Shaping a nanobody against a PIN domain protein

The target is a PIN domain-containing protein from Planctomycetota. Its site is mostly helical, with a hydrophobic patch (A18, A19, M30, L33, F40, F65, A68, F69) bordered by acidic residues and by a loop carrying R20, G21 and R22.

Target sequence: MTENKILTYVDANILIAAARGRDDIHQRAMKILDDPNREFTASEFLRLEVLPKPLFNKLNDEAEFYEAFFETIEKWASNFQDIVKDAYKYAVRHGLSALDALHVASALTVGADEFVTGEKPTKPINSVSALKIHSIHSE

Starting nanobody: QVQLQESGGGLVQAGGSLRLSCAASGNTSGIFDVGWYRQAPGKEREFVAAIFGNRFIKYADSVKGRFTISRDNAKNTVYLQMNSLKPEDTAVYYCASGFRRYWGQGTQVTVSS

Co-folded model of the target and the binder:
Amino acid sequence: MTENKILTYVDANILIAAARGRDDIHQRAMKILDDPNREFTASEFLRLEVLPKPLFNKLNDEAEFYEAFFETIEKWASNFQDIVKDAYKYAVRHGLSALDALHVASALTVGADEFVTGEKPTKPINSVSALKIHSIHSE
Amino acid sequence: QVQLQESGGGLVQAGGSLRLSCAASGNTSGIFDVGWYRQAPGKEREFVAAIFGNRFIKYADSVKGRFTISRDNAKNTVYLQMNSLKPEDTAVYYCASGFRRYWGQGTQVTVSS
């Protein structure tokens, strides 16, 4: 029997907001991450973005959270050469930073149903129409 | 603004079980994480287990398979079920939240051989 969950790729700022965010953004990130109707997906680019700094700075509680999040991930974006090629295309088309482009390409490659970000709705990542983008910045 | 209170500690023979509770009160609406830590005499405080939200859980290697962390949001309480207890589990157990910003006062667990 299969559960139909929303396959959700989260931007790094969602994880960071849950760990370190201020009142409203922290609570909104918590609601995304606790939603039982969402199944999360990820890429090694996301792991590389969030884990090294807390580990280097010995912020073990923050690192333990990120590790616990990644341990739940069953669908990892792979095919890294194709992801990088697609990321380049999206970065050129939409004016994305390198990491934003890699996340967008990863989410599309893994077949995510939505992409959740803490970026303002006016930021370039929100113009990617190939992906259903949900911003929690001003909810 | 958050107060944490542990309970459920005591004396138990090796192989036995205890369930610890960590009850949260005060402004609990922003509490995402609850963790358990322990400190034996003459040793540094060490991580035992944590739950982040309702679905992200981490255990120390030394307790995997023996301890289970769970959460009851209606009661603002996190539980640590400790099975197959060993003398080396003897320690004061603390709960913490707010990424170690808030700490309880601890509960003693003593496991006799």

Numbering runs sequentially along each chain, without an antibody scheme. All structures here are computed, so every effect on binding is a prediction rather than a measurement. Each step makes substitutions in the incumbent, the best nanobody so far, and is compared with it.

What does F52M do in CDR2? Predicted affinity is far lower. The original ring rests on the target's E64, F65 and A68, whereas the methionine variant finds no reliable pose. A flexible chain may be a poor replacement for a flat ring against this helix.

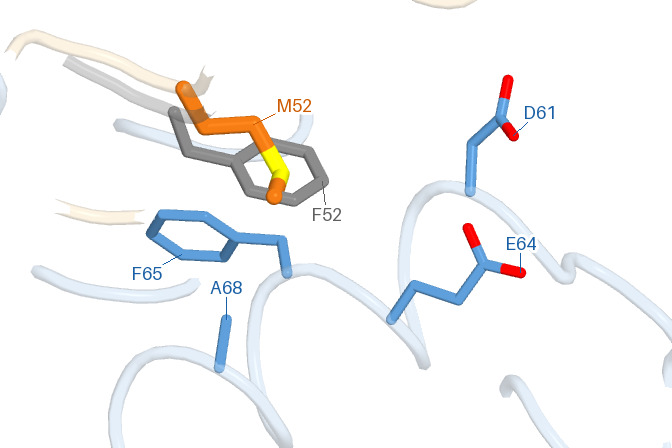
F52M beside target D61, E64, F65 and A68, with the old side chain gray, the new one orange and target residues blue. Each close-up shows one of several predicted models, with close polar atoms joined by dashes; only those that persist from model to model count as bonds in the text.

How does F32S fare in CDR1? It comes out ahead in the prediction and becomes the incumbent. Phenylalanine lay against target A18, M30 and F65; serine keeps M30 and hydrogen-bonds to H26. The binder's S29 gains a backbone bond to target Q27, and its R55 one to L33, while G30 loses its bond to H26. A small polar group may let the loop settle more comfortably.

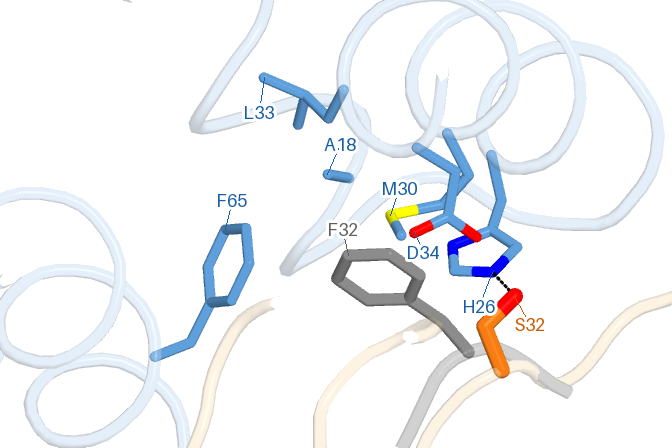
F32S with target A18, H26, M30 and F65.

What about S32N at the same position? Its predicted affinity is lower, so serine stays. Asparagine also bonds to target H26 and touches M30. The binder's G30 regains its backbone bond to H26 as S29 loses the one to Q27, an exchange that does not clearly explain the drop.

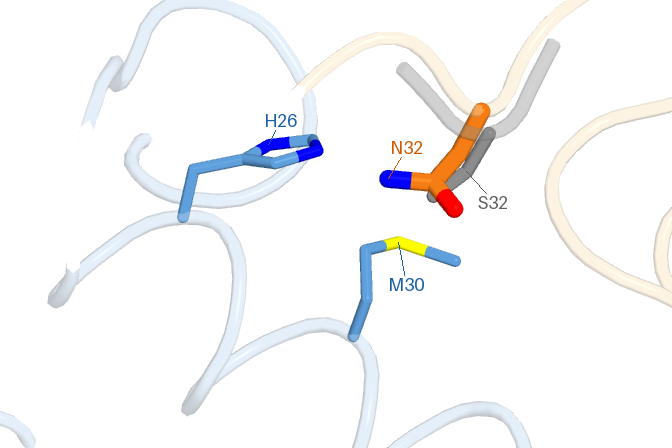
S32N with target H26 and M30.

What happens with F52I+R55S+F56Y? The variant scores far below the incumbent in the prediction, with no dependable pose. In the incumbent, F52 lies on the target helix, R55 bonds to the backbone of target L33, D35 and R38, and F56 nestles among L33, A68, F69 and T72. Three CDR2 anchors change at once, so none can be singled out.

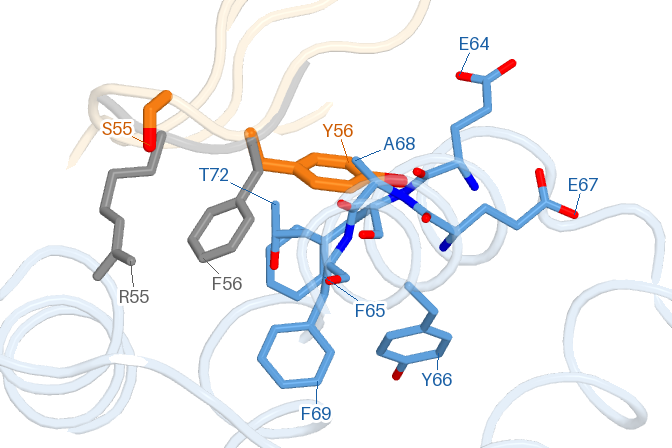
F56Y and R55S in an overlay with target F65, A68, F69 and T72.

Where does G30V+I31F leave the design? It falls behind in the prediction. The binder's G30 only grazed target D23, H26 and Q27, and I31 grazed H26; neither replacement makes lasting contact. Its F99 picks up target A18, but S29 loses its bond to Q27 and S32 its packing on M30. The added bulk may unsettle CDR1.

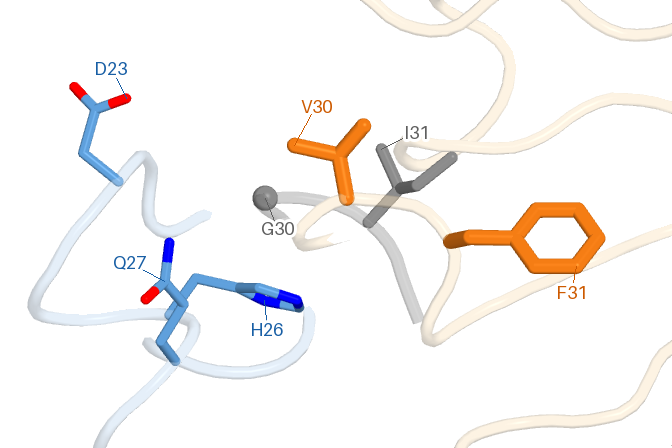
G30V and I31F near target D23, H26 and Q27.

How does S29D+F52M+F56V compare? Predicted affinity is much lower, and the nanobody docks differently. Position 29 loses its backbone bond to target Q27, M52 leaves the helix and merely brushes L33, and V56 holds no stable contact. Removing both CDR2 rings plausibly leaves too little to cover the hydrophobic patch.

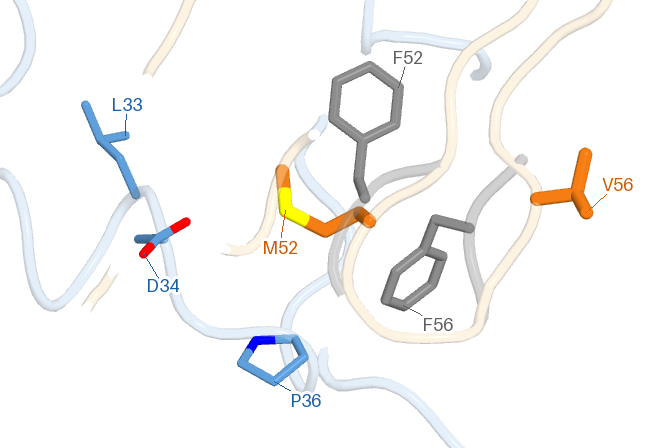
F52M and F56V in an overlay with target L33, D34 and P36.

What comes of S29T+F52R? The pair scores below the incumbent in the prediction, and the pose shifts. T29 lacks serine's backbone bond to target Q27. R52 abandons E64, F65 and A68 to bond with the target backbone at D35 and R38 and lean on F40, taking a spot that the binder's R55 held before.

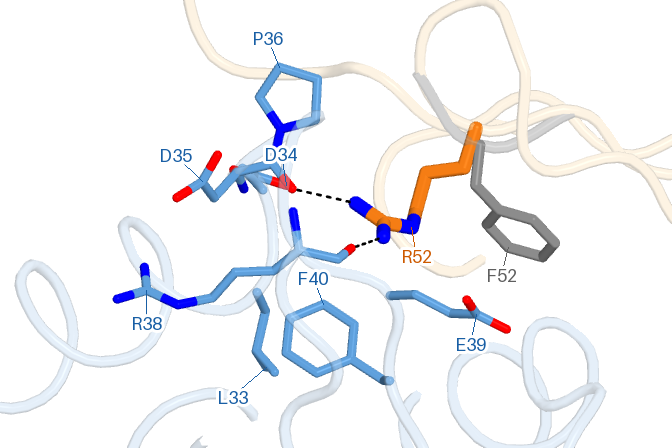
F52R in an overlay with target D35, R38 and F40.

And S32V+F52Y+R55L? This combination comes out behind in the prediction, in a different pose. V32 trades target H26 and M30 for F65 and A68, while Y52 moves to M30 and F65 and bonds to D34. L55, whose side chain cannot donate hydrogen bonds as arginine does, ends up on D61, E62 and F65. The new packing apparently fails to repay what is lost.

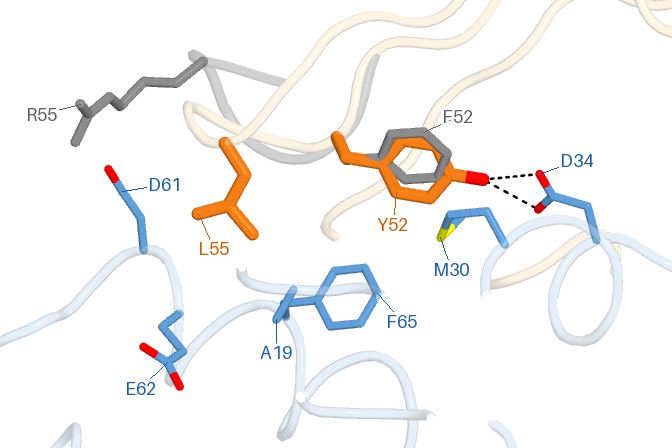
R55L and F52Y in an overlay with target M30, D34, D61, E62 and F65.

What does F52K do alone? Predicted affinity drops sharply, and the binder is repositioned. Lysine leaves the ring's place on target E64, F65 and A68, bonding instead to the backbone of L33 and D35 and resting on F40. Despite the nearby acidic residues, positive charge seems no substitute for the ring.

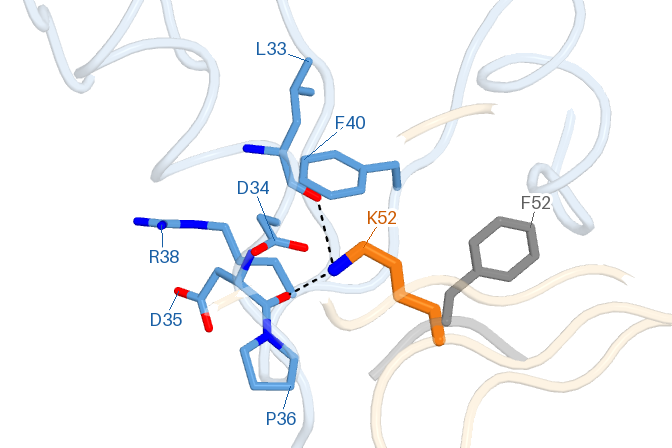
F52K in an overlay with target L33, D35 and F40.

How does R100I+R101S play out in CDR3? Predicted affinity is higher, and both substitutions are carried forward. Isoleucine packs on target D61 as arginine did. R101 sat near the like charge of target R22, while serine makes no regular contact. In CDR1, N27 and S29 now form backbone bonds to R22, and G30 to H26, as the S29 bond to Q27 goes. Relief of repulsion is a plausible cause, though the substitutions are not tested separately.

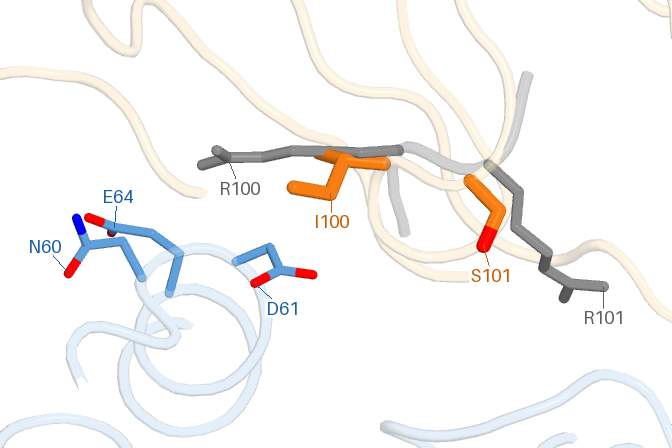
R100I and R101S near target N60, D61 and E64.

What is the effect of G30I+F56Y+F99Y? The variant lands far behind in the prediction and has no trustworthy pose. The incumbent's G30 bonds through its backbone to target H26, F56 sits among L33, F40, A68, F69 and T72, and F99 covers A18, A19, D61, E62 and F65. Crowding at the glycine or burial of either new hydroxyl could be responsible.

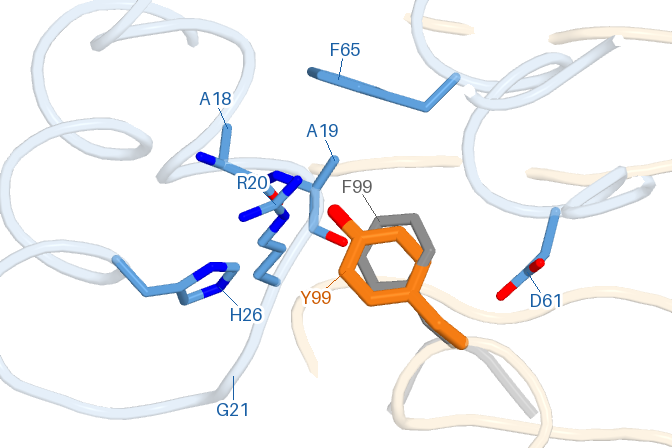
F99Y in an overlay with target A18, A19, D61 and F65.

What about F52I+F56Y, with R55 retained? Predicted affinity is far lower, again without a credible pose. Keeping the arginine therefore does not rescue this pair. Isoleucine lacks the flat face that F52 presents to target F65, and tyrosine may bring a hydroxyl into the hydrophobic hollow by F69; either could matter.

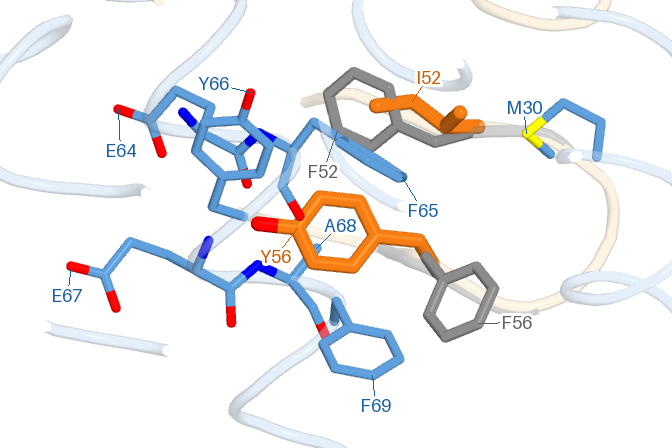
F56Y and F52I in an overlay with target E64, F65, A68 and F69.

What follows from T28I? It is about level in the prediction, and the incumbent stands. Threonine and isoleucine both only skim target R22, suggesting that this side chain contributes little.

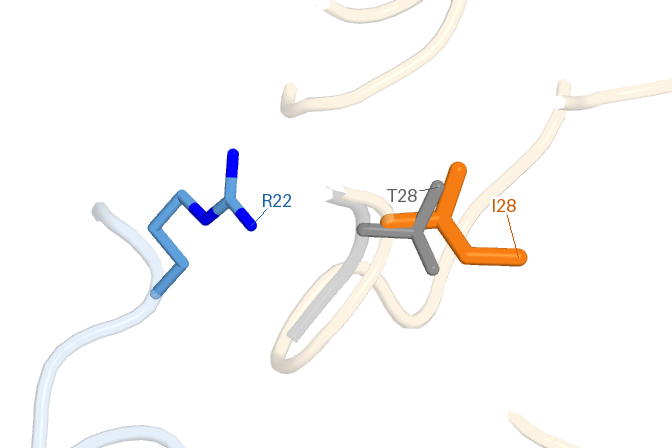
T28I beside target R22.

How does F99W+I100L+Y102F perform? It scores above the incumbent in the prediction and replaces it. Tryptophan keeps target A19, D61 and F65, gives up A18 and E62, and reaches R20 and G21, hydrogen-bonding to the G21 backbone. L100 still rests on D61, while F102 loses tyrosine's bond to R22. The larger ring and its NH donor may drive the gain, but no variant isolates them.

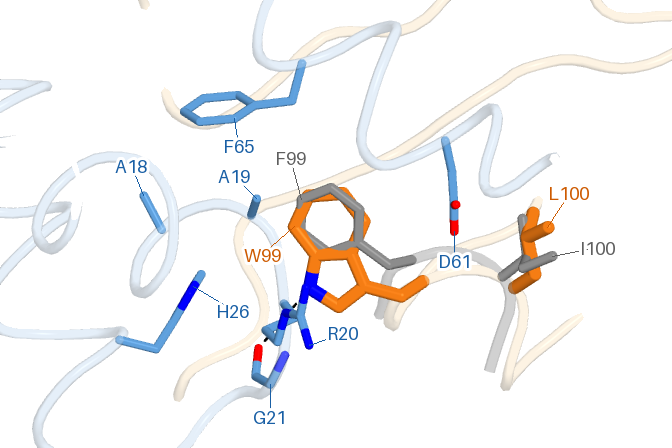
F99W and I100L with target A19, R20, G21, D61 and F65.

What does F52Y+L100Y bring? Predicted affinity is much lower, and neither substitution is kept. Y52 still lies on target E64, F65 and A68, and Y100 on D61. The binder's W99 gains a bond to the A19 backbone, but N27, S29 and I31 all lose their hold on target R22. The edited residues' own contacts do not explain so large a loss.

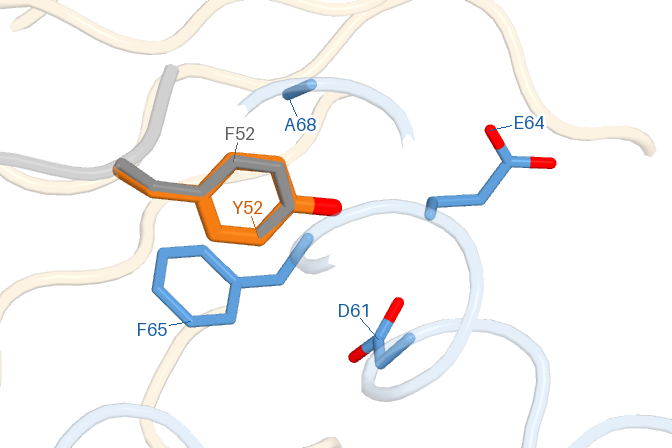
F52Y with target D61, E64, F65 and A68.

The best design overall carries F32S+F99W+R100L+R101S+Y102F. Its predicted affinity is far higher than the starting nanobody's, and its interface is modeled with confidence.

Final nanobody: QVQLQESGGGLVQAGGSLRLSCAASGNTSGISDVGWYRQAPGKEREFVAAIFGNRFIKYADSVKGRFTISRDNAKNTVYLQMNSLKPEDTAVYYCASGWLSFWGQGTQVTVSS

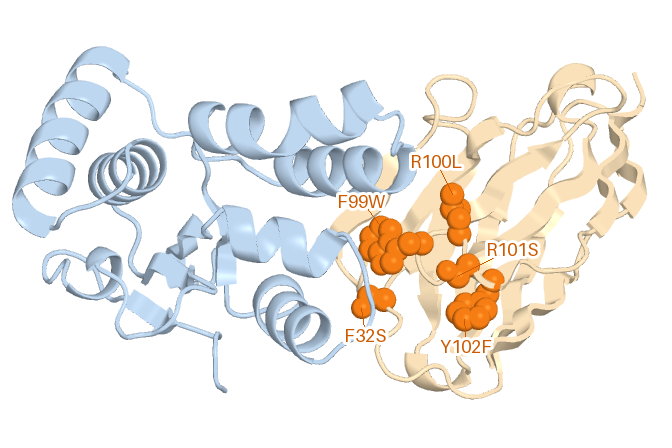
The whole final complex, with the target pale blue, the binder pale orange and side chains that differ from the start as orange spheres.

For this target, the predictions favor phenylalanine at binder positions 52 and 56, covering the patch around target F65, A68 and F69. Every variant altering either comes out behind, although 56 is never changed alone. Beside them, the binder's R55 donates hydrogen bonds to the target backbone and N54 bonds to D34, while framework F47 and CDR2's K58 rest on E64, with K58 also forming a salt bridge to E71.

In CDR1, the predictions favor a small polar serine at 32 against target H26 and M30, and a loop whose backbone can reach R22 and H26. In CDR3, they favor the combination of tryptophan at 99, an aliphatic residue at 100 over target D61, and an uncharged residue at 101. They argue against flexible or charged replacements at 52, added bulk across 30 and 31, and, more tentatively, tyrosine at 52 or 56 and positive charge facing the target's R22.